User: A tryptophan juts from a helix at the binding site of my target, a DUF1706 domain-containing protein from Paenibacillus.

The target is: MAIAGTWSIQDIISHIMGWDKSLTKTLIQIINDEQVSFQEQPDVQAFNDASVAFGRNMKPHELLNEAIAQRKQMIRKLKMVSELAFVRPFPNSPYTMENFLQQMFVLHDRHHKEQIMKALRAIR

My starting nanobody is: QVQLQESGGGLVQAGGSLRLSCAASERDYDIPSMGWFRQAPGREREFLAQILLVIGRTYYAESVKDRTTISRDNAKNTVYLEMNNLNADDTGIYFCAAARHPDPFDLDDIDYWGQGTQVTVSS

Predicted complex (target, then binder):
């Protein structure tokens, strides 16, 4: 059942997992003191479509387990980032790693949590 | 509170190009994305393009993807829309939009709108 445009709850979980994988790649670059890249493909529609399609090939409980495992991996990498790395501006940018994580982790999760909770209340 | 101001509208010849600007009154670190909608006379607002401000990733409406470019200049708190090969169907009011989430825009989840700028395409 679609709850966000054409996406079901399972599609949202798969979408979040795709972004967690991307964020984990960025965190690894920072931990390794590498130049940060935010993904080679600028077309977010293709990225989101691939992330959703990946989850549609999985059983729901397998997808949930994989999403949890990916989130745990991201949190482990996040704990390895130094406090100074959070406040350092990206090259030629007014934005810091803290701003990036606030936008792409905290606000993103909150947005989708609200979508899922709204759908669950509607079932009751 | 952020305010969005569009500029660059006006009369454009068919087959020509437009370049619109949207300046945000301040940098709001809880606004990850800005973008553009348009409204033709008698129609609903239609999504055109969106950009994530920190990482520069973009979303485009399929109907305009081949002739449209969104970009940003974070130093100026400004987002730009370029659209080429204009025709009469591109006539309308172009709105800047901003949202407090990084996902693809939906009309229901836009937090801030600009006043709009008129674009008129003539033959």
């Amino acid at each position: 059942m679609a709850i966000a445009g054409t996406w079901s709850i399972q599609d949202i979980i798969s979408h979040i997992m795709g972004w967690d994988k991307s964020l984990t790649k960025t965190l690894i670059q920072i931990i390794n003191d590498e130049q940060v890249s935010f993904q080679e493909q600028p077309d977010v529609q293709a990225f989101n479509d691939a992330s959703v399609a990946f989850g549609r090939n999985m059983k729901p409980h397998e997808l949930l387990n994989e999403a949890i495992a990916q989130r745990k991996q991201m949190i482990r990498k996040l704990k390895m980032v130094s406090e100074l790395a959070f406040v350092r501006p990206f090259p030629n940018s007014p934005y810091t790693m803290e701003n990036f994580l606030q936008q792409m982790f905290v606000l993103h999760d909150r947005h989708h949590k609200e979508q899922i909770m709204k759908a669950l209340r509607a079932i009751r | 509170q952020v305010q969005l101001q569009e500029s660059g509208g006006g009369l454009v010849q068919a087959g020509g190009s437009l370049r619109l600007s949207c300046a945000a009154s301040e940098r709001d670190y809880d606004i990850p994305s800005m973008g553009w909608f348009r409204q033709a006379p008698g129609r609903e607002r239609e999504f055109l393009a969106q950009i994530l401000l920190v990482i520069g990733r973009t979303y485009y409406a399929e109907s305009v993807k081949d002739r449209t470019t969104i970009s940003r200049d974070n130093a100026k708190n400004t987002v730009y829309l370029e659209m080429n090969n204009l025709n009469a169907d591109d006539t309308g009011i172009y709105f800047c939009a901003a949202a407090r989430h990084p996902d693809p825009f939906d009309l229901d989840d836009i937090d801030y709108w600009g006043q709009g700028t008129q674009v008129t395409v003539s033959s």

How do they meet?

Model: That tryptophan, W19, joins target F38, F90, Y95 and F100 in an aromatic surface under the binder's CDR2. CDR1 lies along target Y95 and Q103, while CDR3 reaches a histidine cluster. All structures and verdicts on binding here come from prediction, not measurement.

User: What does R to V at position 57 do?

Model: It is predicted to be neutral. This CDR2 arginine touches target W19, Q39 and V44 and hydrogen-bonds to S22 and the F38 backbone. Valine keeps only V44, suggesting that the long reach brings little net gain. The starting sequence remains the template, the best design so far.

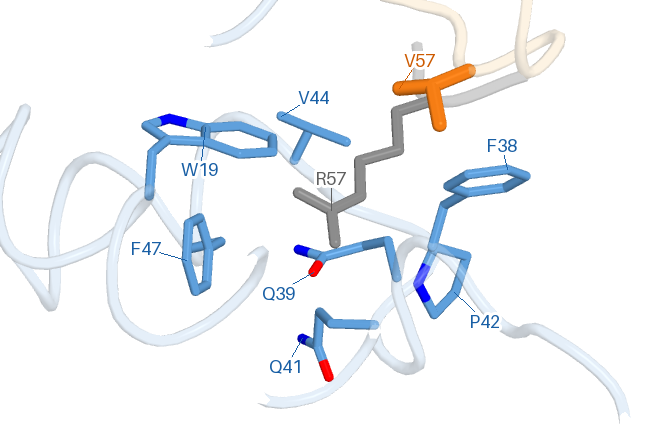
R to V at position 57, with the old side chain gray, the new one orange, and target residues including W19, F38 and V44 blue. Here and below, any dashes link polar atoms that lie close in one sampled model; the text follows the consensus of the predictions, so the two can differ.

User: And R to N at position 57?

Model: The modelled interaction gets stronger, making this design the template. Asparagine stays against target V44 and trades arginine's other contacts for a hydrogen bond to the Q41 backbone. A short amide seems well matched to this loop.

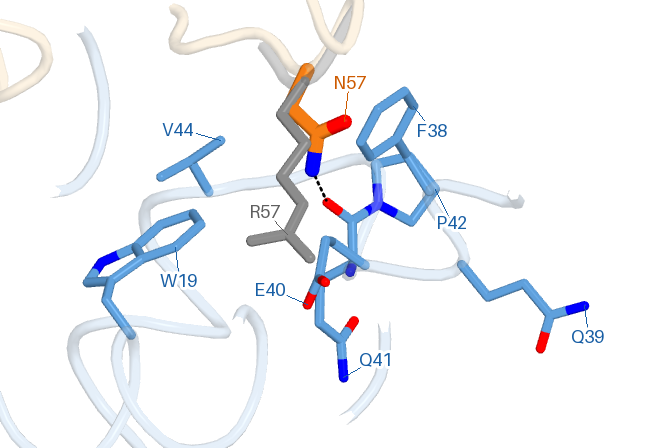
R to N at position 57, near target Q41, P42 and V44.

User: What about V to M at position 54?

Model: That is expected to hurt. In CDR2, valine nestles among target F90, Y95 and F100. Methionine loses F90, and binder R27 and L53 lose target Y95, so the longer chain may unsettle the surrounding fit.

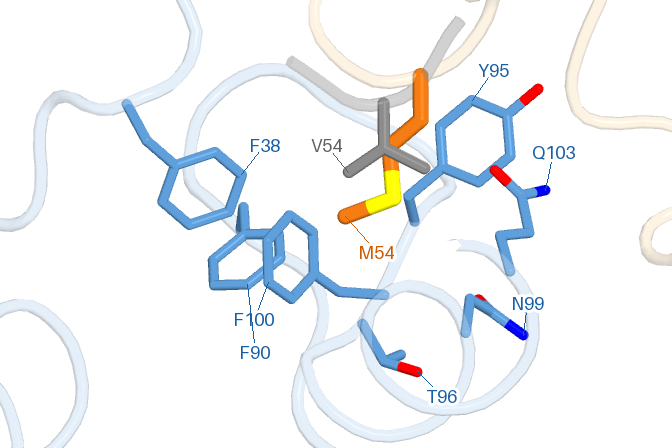
V to M at position 54, among target F90, Y95 and F100.

User: Y to F at position 59?

Model: The modelled interaction hardly changes, and tyrosine stays. Without its hydroxyl, this CDR2 ring loses target Q45 but still rests on V44, apparently enough here.

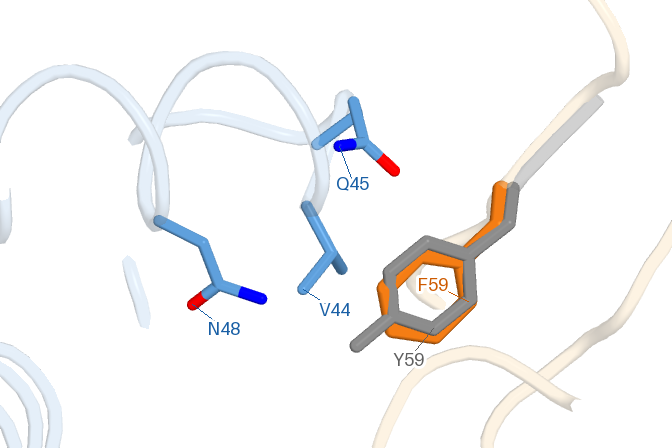
Y to F at position 59, beside target V44, Q45 and N48.

User: How does L to Y at position 53 fare?

Model: It is computed to be strongly unfavorable. Either CDR2 side chain meets target Y95, but with tyrosine, binder R27 loses Y95, V54 loses target F90, and T58 loses its backbone hydrogen bond to target V44. The bulky ring probably displaces the loop.

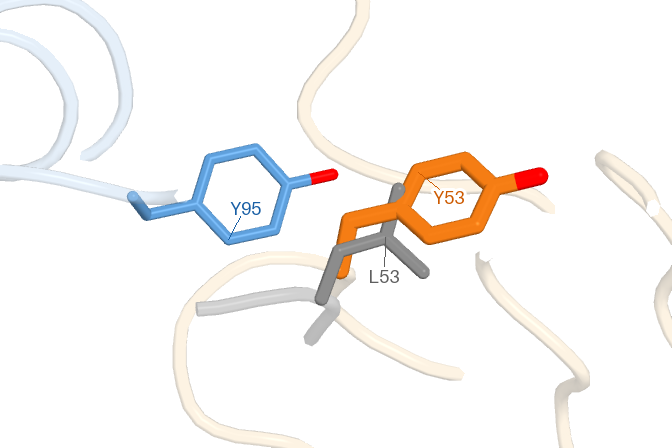
L to Y at position 53, next to target Y95.

User: In CDR3, what about H to N at position 101?

Model: This mutation is predicted to be deleterious. Asparagine still touches target H111, as histidine does, but binder D103 no longer lies against target H112. The ring may help position its CDR3 neighbors.

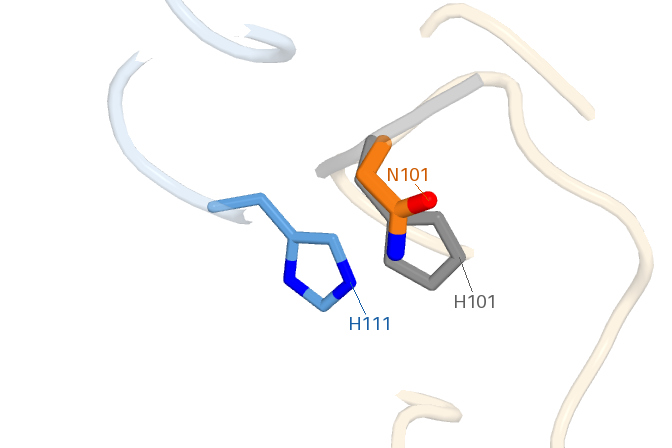
H to N at position 101, facing target H111.

User: N to F at position 57?

Model: It is expected to make little difference, so the template keeps asparagine. Phenylalanine gives up the hydrogen bond to target Q41, retains V44 and adds W19, F38 and P42. Nonpolar contact plausibly compensates for the missing bond.

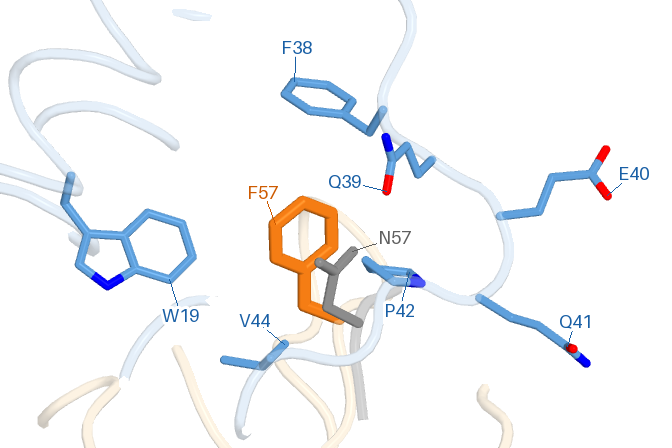
N to F at position 57, with target W19, F38, P42 and V44.

User: What happens with I to R at position 55?

Model: The modelled interaction gets weaker. Arginine keeps this CDR2 isoleucine's contacts with target W19, F38 and F100 and adds a hydrogen bond to S22. Other contacts form too, but binder D30 loses its bond to target Q102, and L52 leaves target M104. Placing a charge among aromatic rings may cost more than the gains repay.

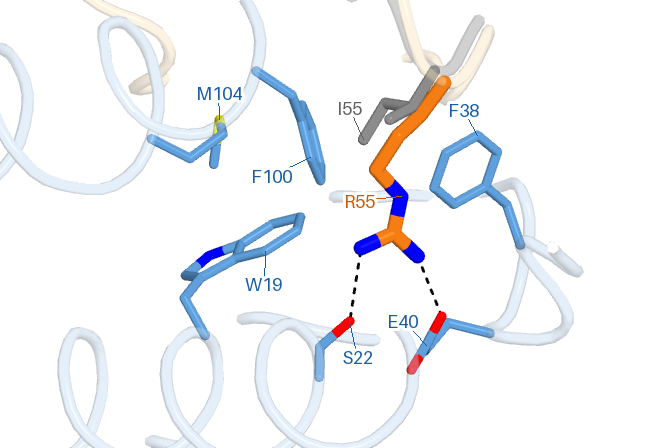
I to R at position 55, among target W19, S22, F38 and F100.

User: And P to A at position 32?

Model: It is predicted to be beneficial, and alanine joins the template. Both CDR1 residues touch target Q103, but now the backbone of binder I31 hydrogen-bonds to it too. Binder L52 moves from target M104 to W19, and Y59 bonds to target N48, although R27 loses target Y95 and D30 its bond to target Q102. Removing proline's ring may let CDR1 settle better.

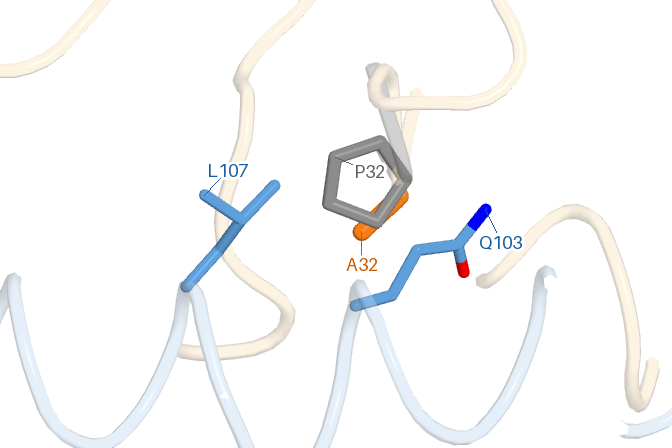
P to A at position 32, beside target Q103 and L107.

User: Then A to T at position 32?

Model: That is computed to be unfavorable. Threonine preserves the contact with target Q103, but binder L52 separates from target W19. Perhaps a branched side chain needs too much room.

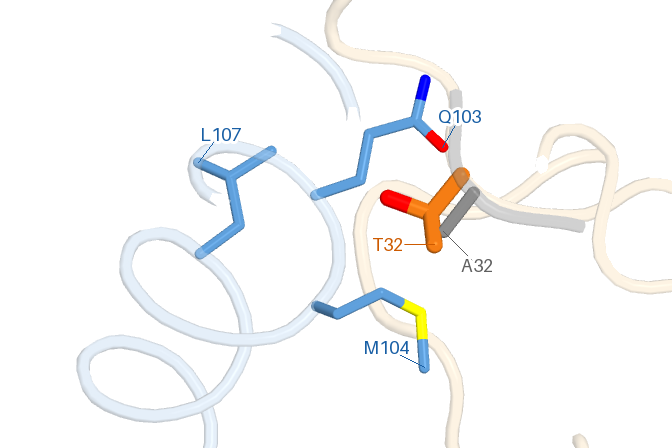
A to T at position 32, near target Q103, M104 and L107.

User: A to V at position 32?

Model: Valine is expected to hurt a great deal. Again the contact with target Q103 survives while binder L52 loses target W19, consistent with a preference for a small, unbranched residue. The contacts do not explain why the penalty exceeds threonine's.

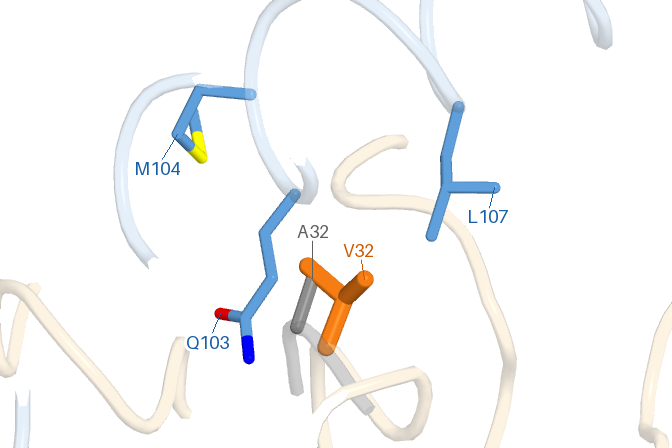
A to V at position 32, with target Q103, M104 and L107.

User: What does I to Q at position 55 do?

Model: It is computed to be favorable and is carried forward. Glutamine keeps target F38 and F100 but releases W19. Binder V54 gains target F38, while D103 no longer rests against target H15. An uncharged chain, slimmer near the backbone, may give its neighbor room without the cost of arginine's charge.

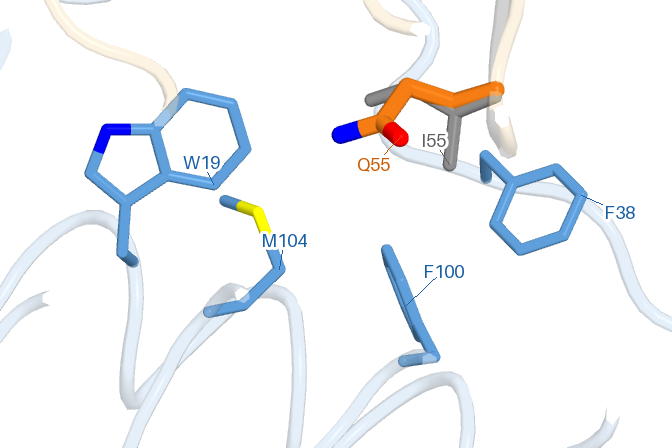
I to Q at position 55, among target W19, F38 and F100.

User: H to F at position 101?

Model: The modelled interaction weakens. Phenylalanine meets target H111 just as histidine does, so the contacts offer no explanation. Taken with asparagine, this hints that both ring shape and polarity matter.

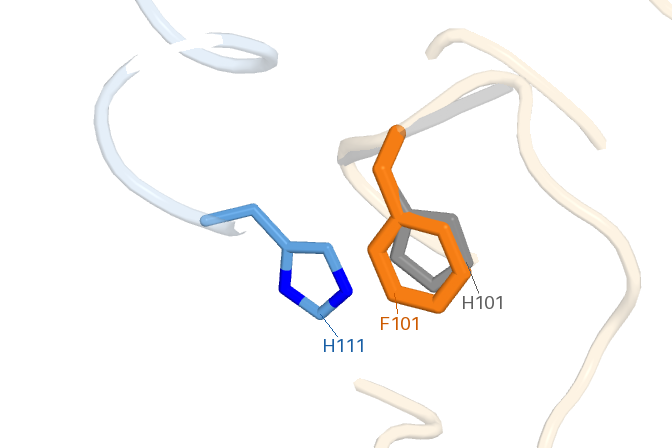
H to F at position 101, opposite target H111.

User: How about L to V at position 53?

Model: This design is predicted to be neutral, so leucine stays. Valine still reaches target Y95, and a smaller aliphatic group appears sufficient.

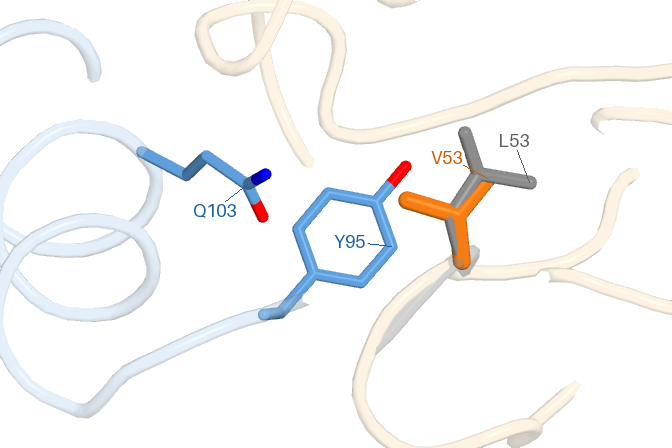
L to V at position 53, near target Y95 and Q103.

User: And A to P at position 32, in the present template?

Model: Restoring proline is predicted to be deleterious. It still touches target Q103, but the backbone bond from binder I31 to Q103 disappears. Binder L52 also loses target V44, and N57 loses target P42. This supports the idea that proline constrains the neighboring backbone.

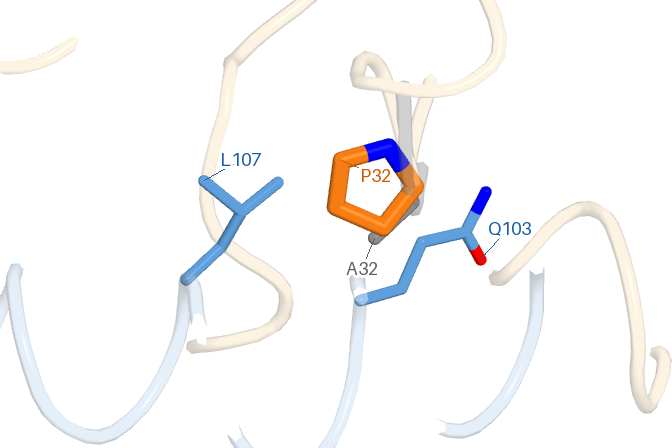
A to P at position 32, alongside target Q103 and L107.

User: What about T to Y at position 58?

Model: It is expected to help, and this design becomes the template. Like threonine, tyrosine pairs its CDR2 backbone with those of target P42 and V44, but it also lies against P42 and D43. That added surface probably outweighs binder N57 losing target V44.

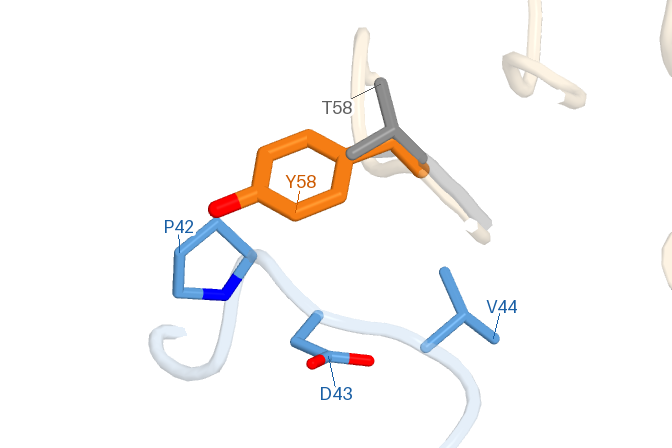
T to Y at position 58, along target P42, D43 and V44.

User: L to F at position 53?

Model: The mutation is computed to be unfavorable. Phenylalanine keeps leucine's contact with target Y95, and binder R27 even gains a hydrogen bond to Y95. The contacts leave the result unexplained, though tyrosine's outcome likewise suggests that rings fit poorly here.

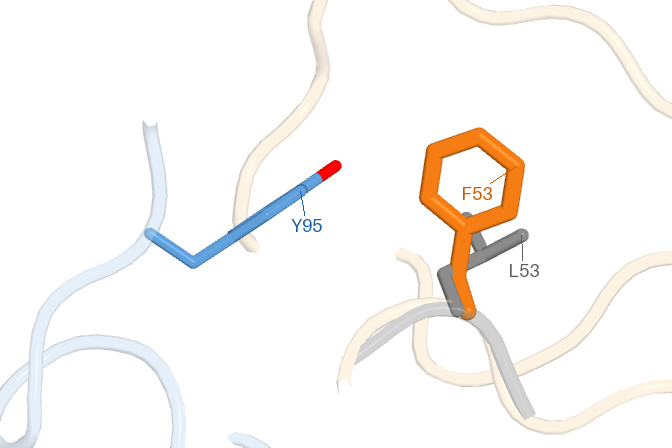
L to F at position 53, beside target Y95.

User: R to Q at position 27?

Model: The modelled interaction stays about the same, and arginine remains. In CDR1 it leans on target P94 and Y95, which glutamine only grazes. Binder Y29 picks up P94, possibly making up the difference.

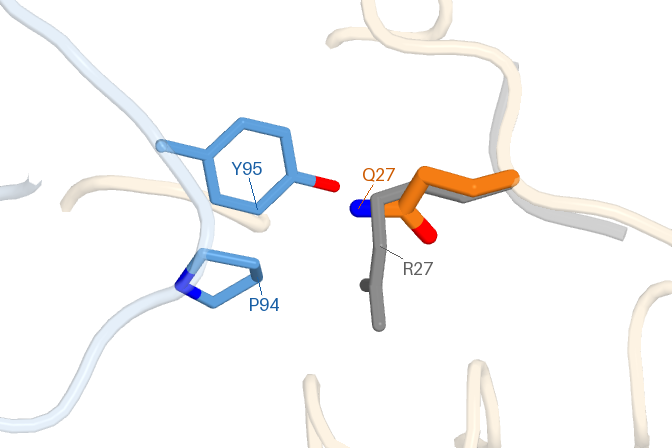
R to Q at position 27, near target P94 and Y95.

User: Which design is best overall?

Model: The one carrying A32, Q55, N57 and Y58. Its predicted interaction is far stronger than the starting nanobody's, and its interface is modelled with confidence.

Its sequence is: QVQLQESGGGLVQAGGSLRLSCAASERDYDIASMGWFRQAPGREREFLAQILLVQGNYYYAESVKDRTTISRDNAKNTVYLEMNNLNADDTGIYFCAAARHPDPFDLDDIDYWGQGTQVTVSS

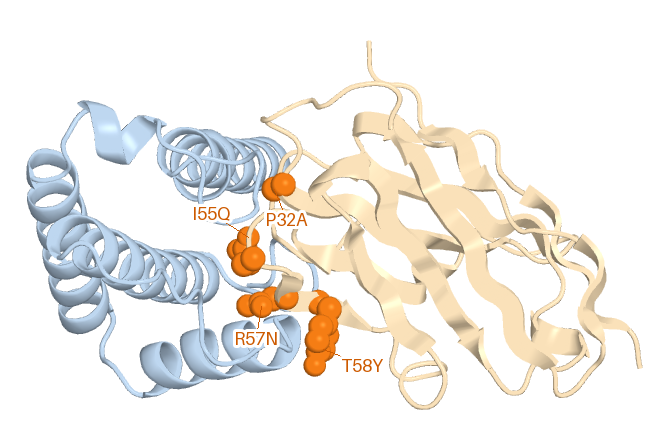
The final complex, with the target pale blue, the binder pale orange and the mutated side chains as orange spheres.

User: So what does this target want from a binder?

Model: The predictions favor compact aliphatic residues against target Y95 and its aromatic neighbors: leucine or valine at binder position 53 and valine at 54. They prefer glutamine at 55, asparagine or phenylalanine at 57, and tyrosine at 58, where the backbones pair. Either tyrosine or phenylalanine serves at 59.

In CDR1, they favor alanine at 32, with the adjacent backbone bonding to target Q103. In CDR3, they favor histidine at 101 against target H111. Binder D103 hydrogen-bonds to target H15, H108 and H112, though no mutation tests it.

They disfavor aromatic rings at binder position 53, methionine at 54, arginine at 55, asparagine or phenylalanine at 101, and proline or beta-branched residues at 32.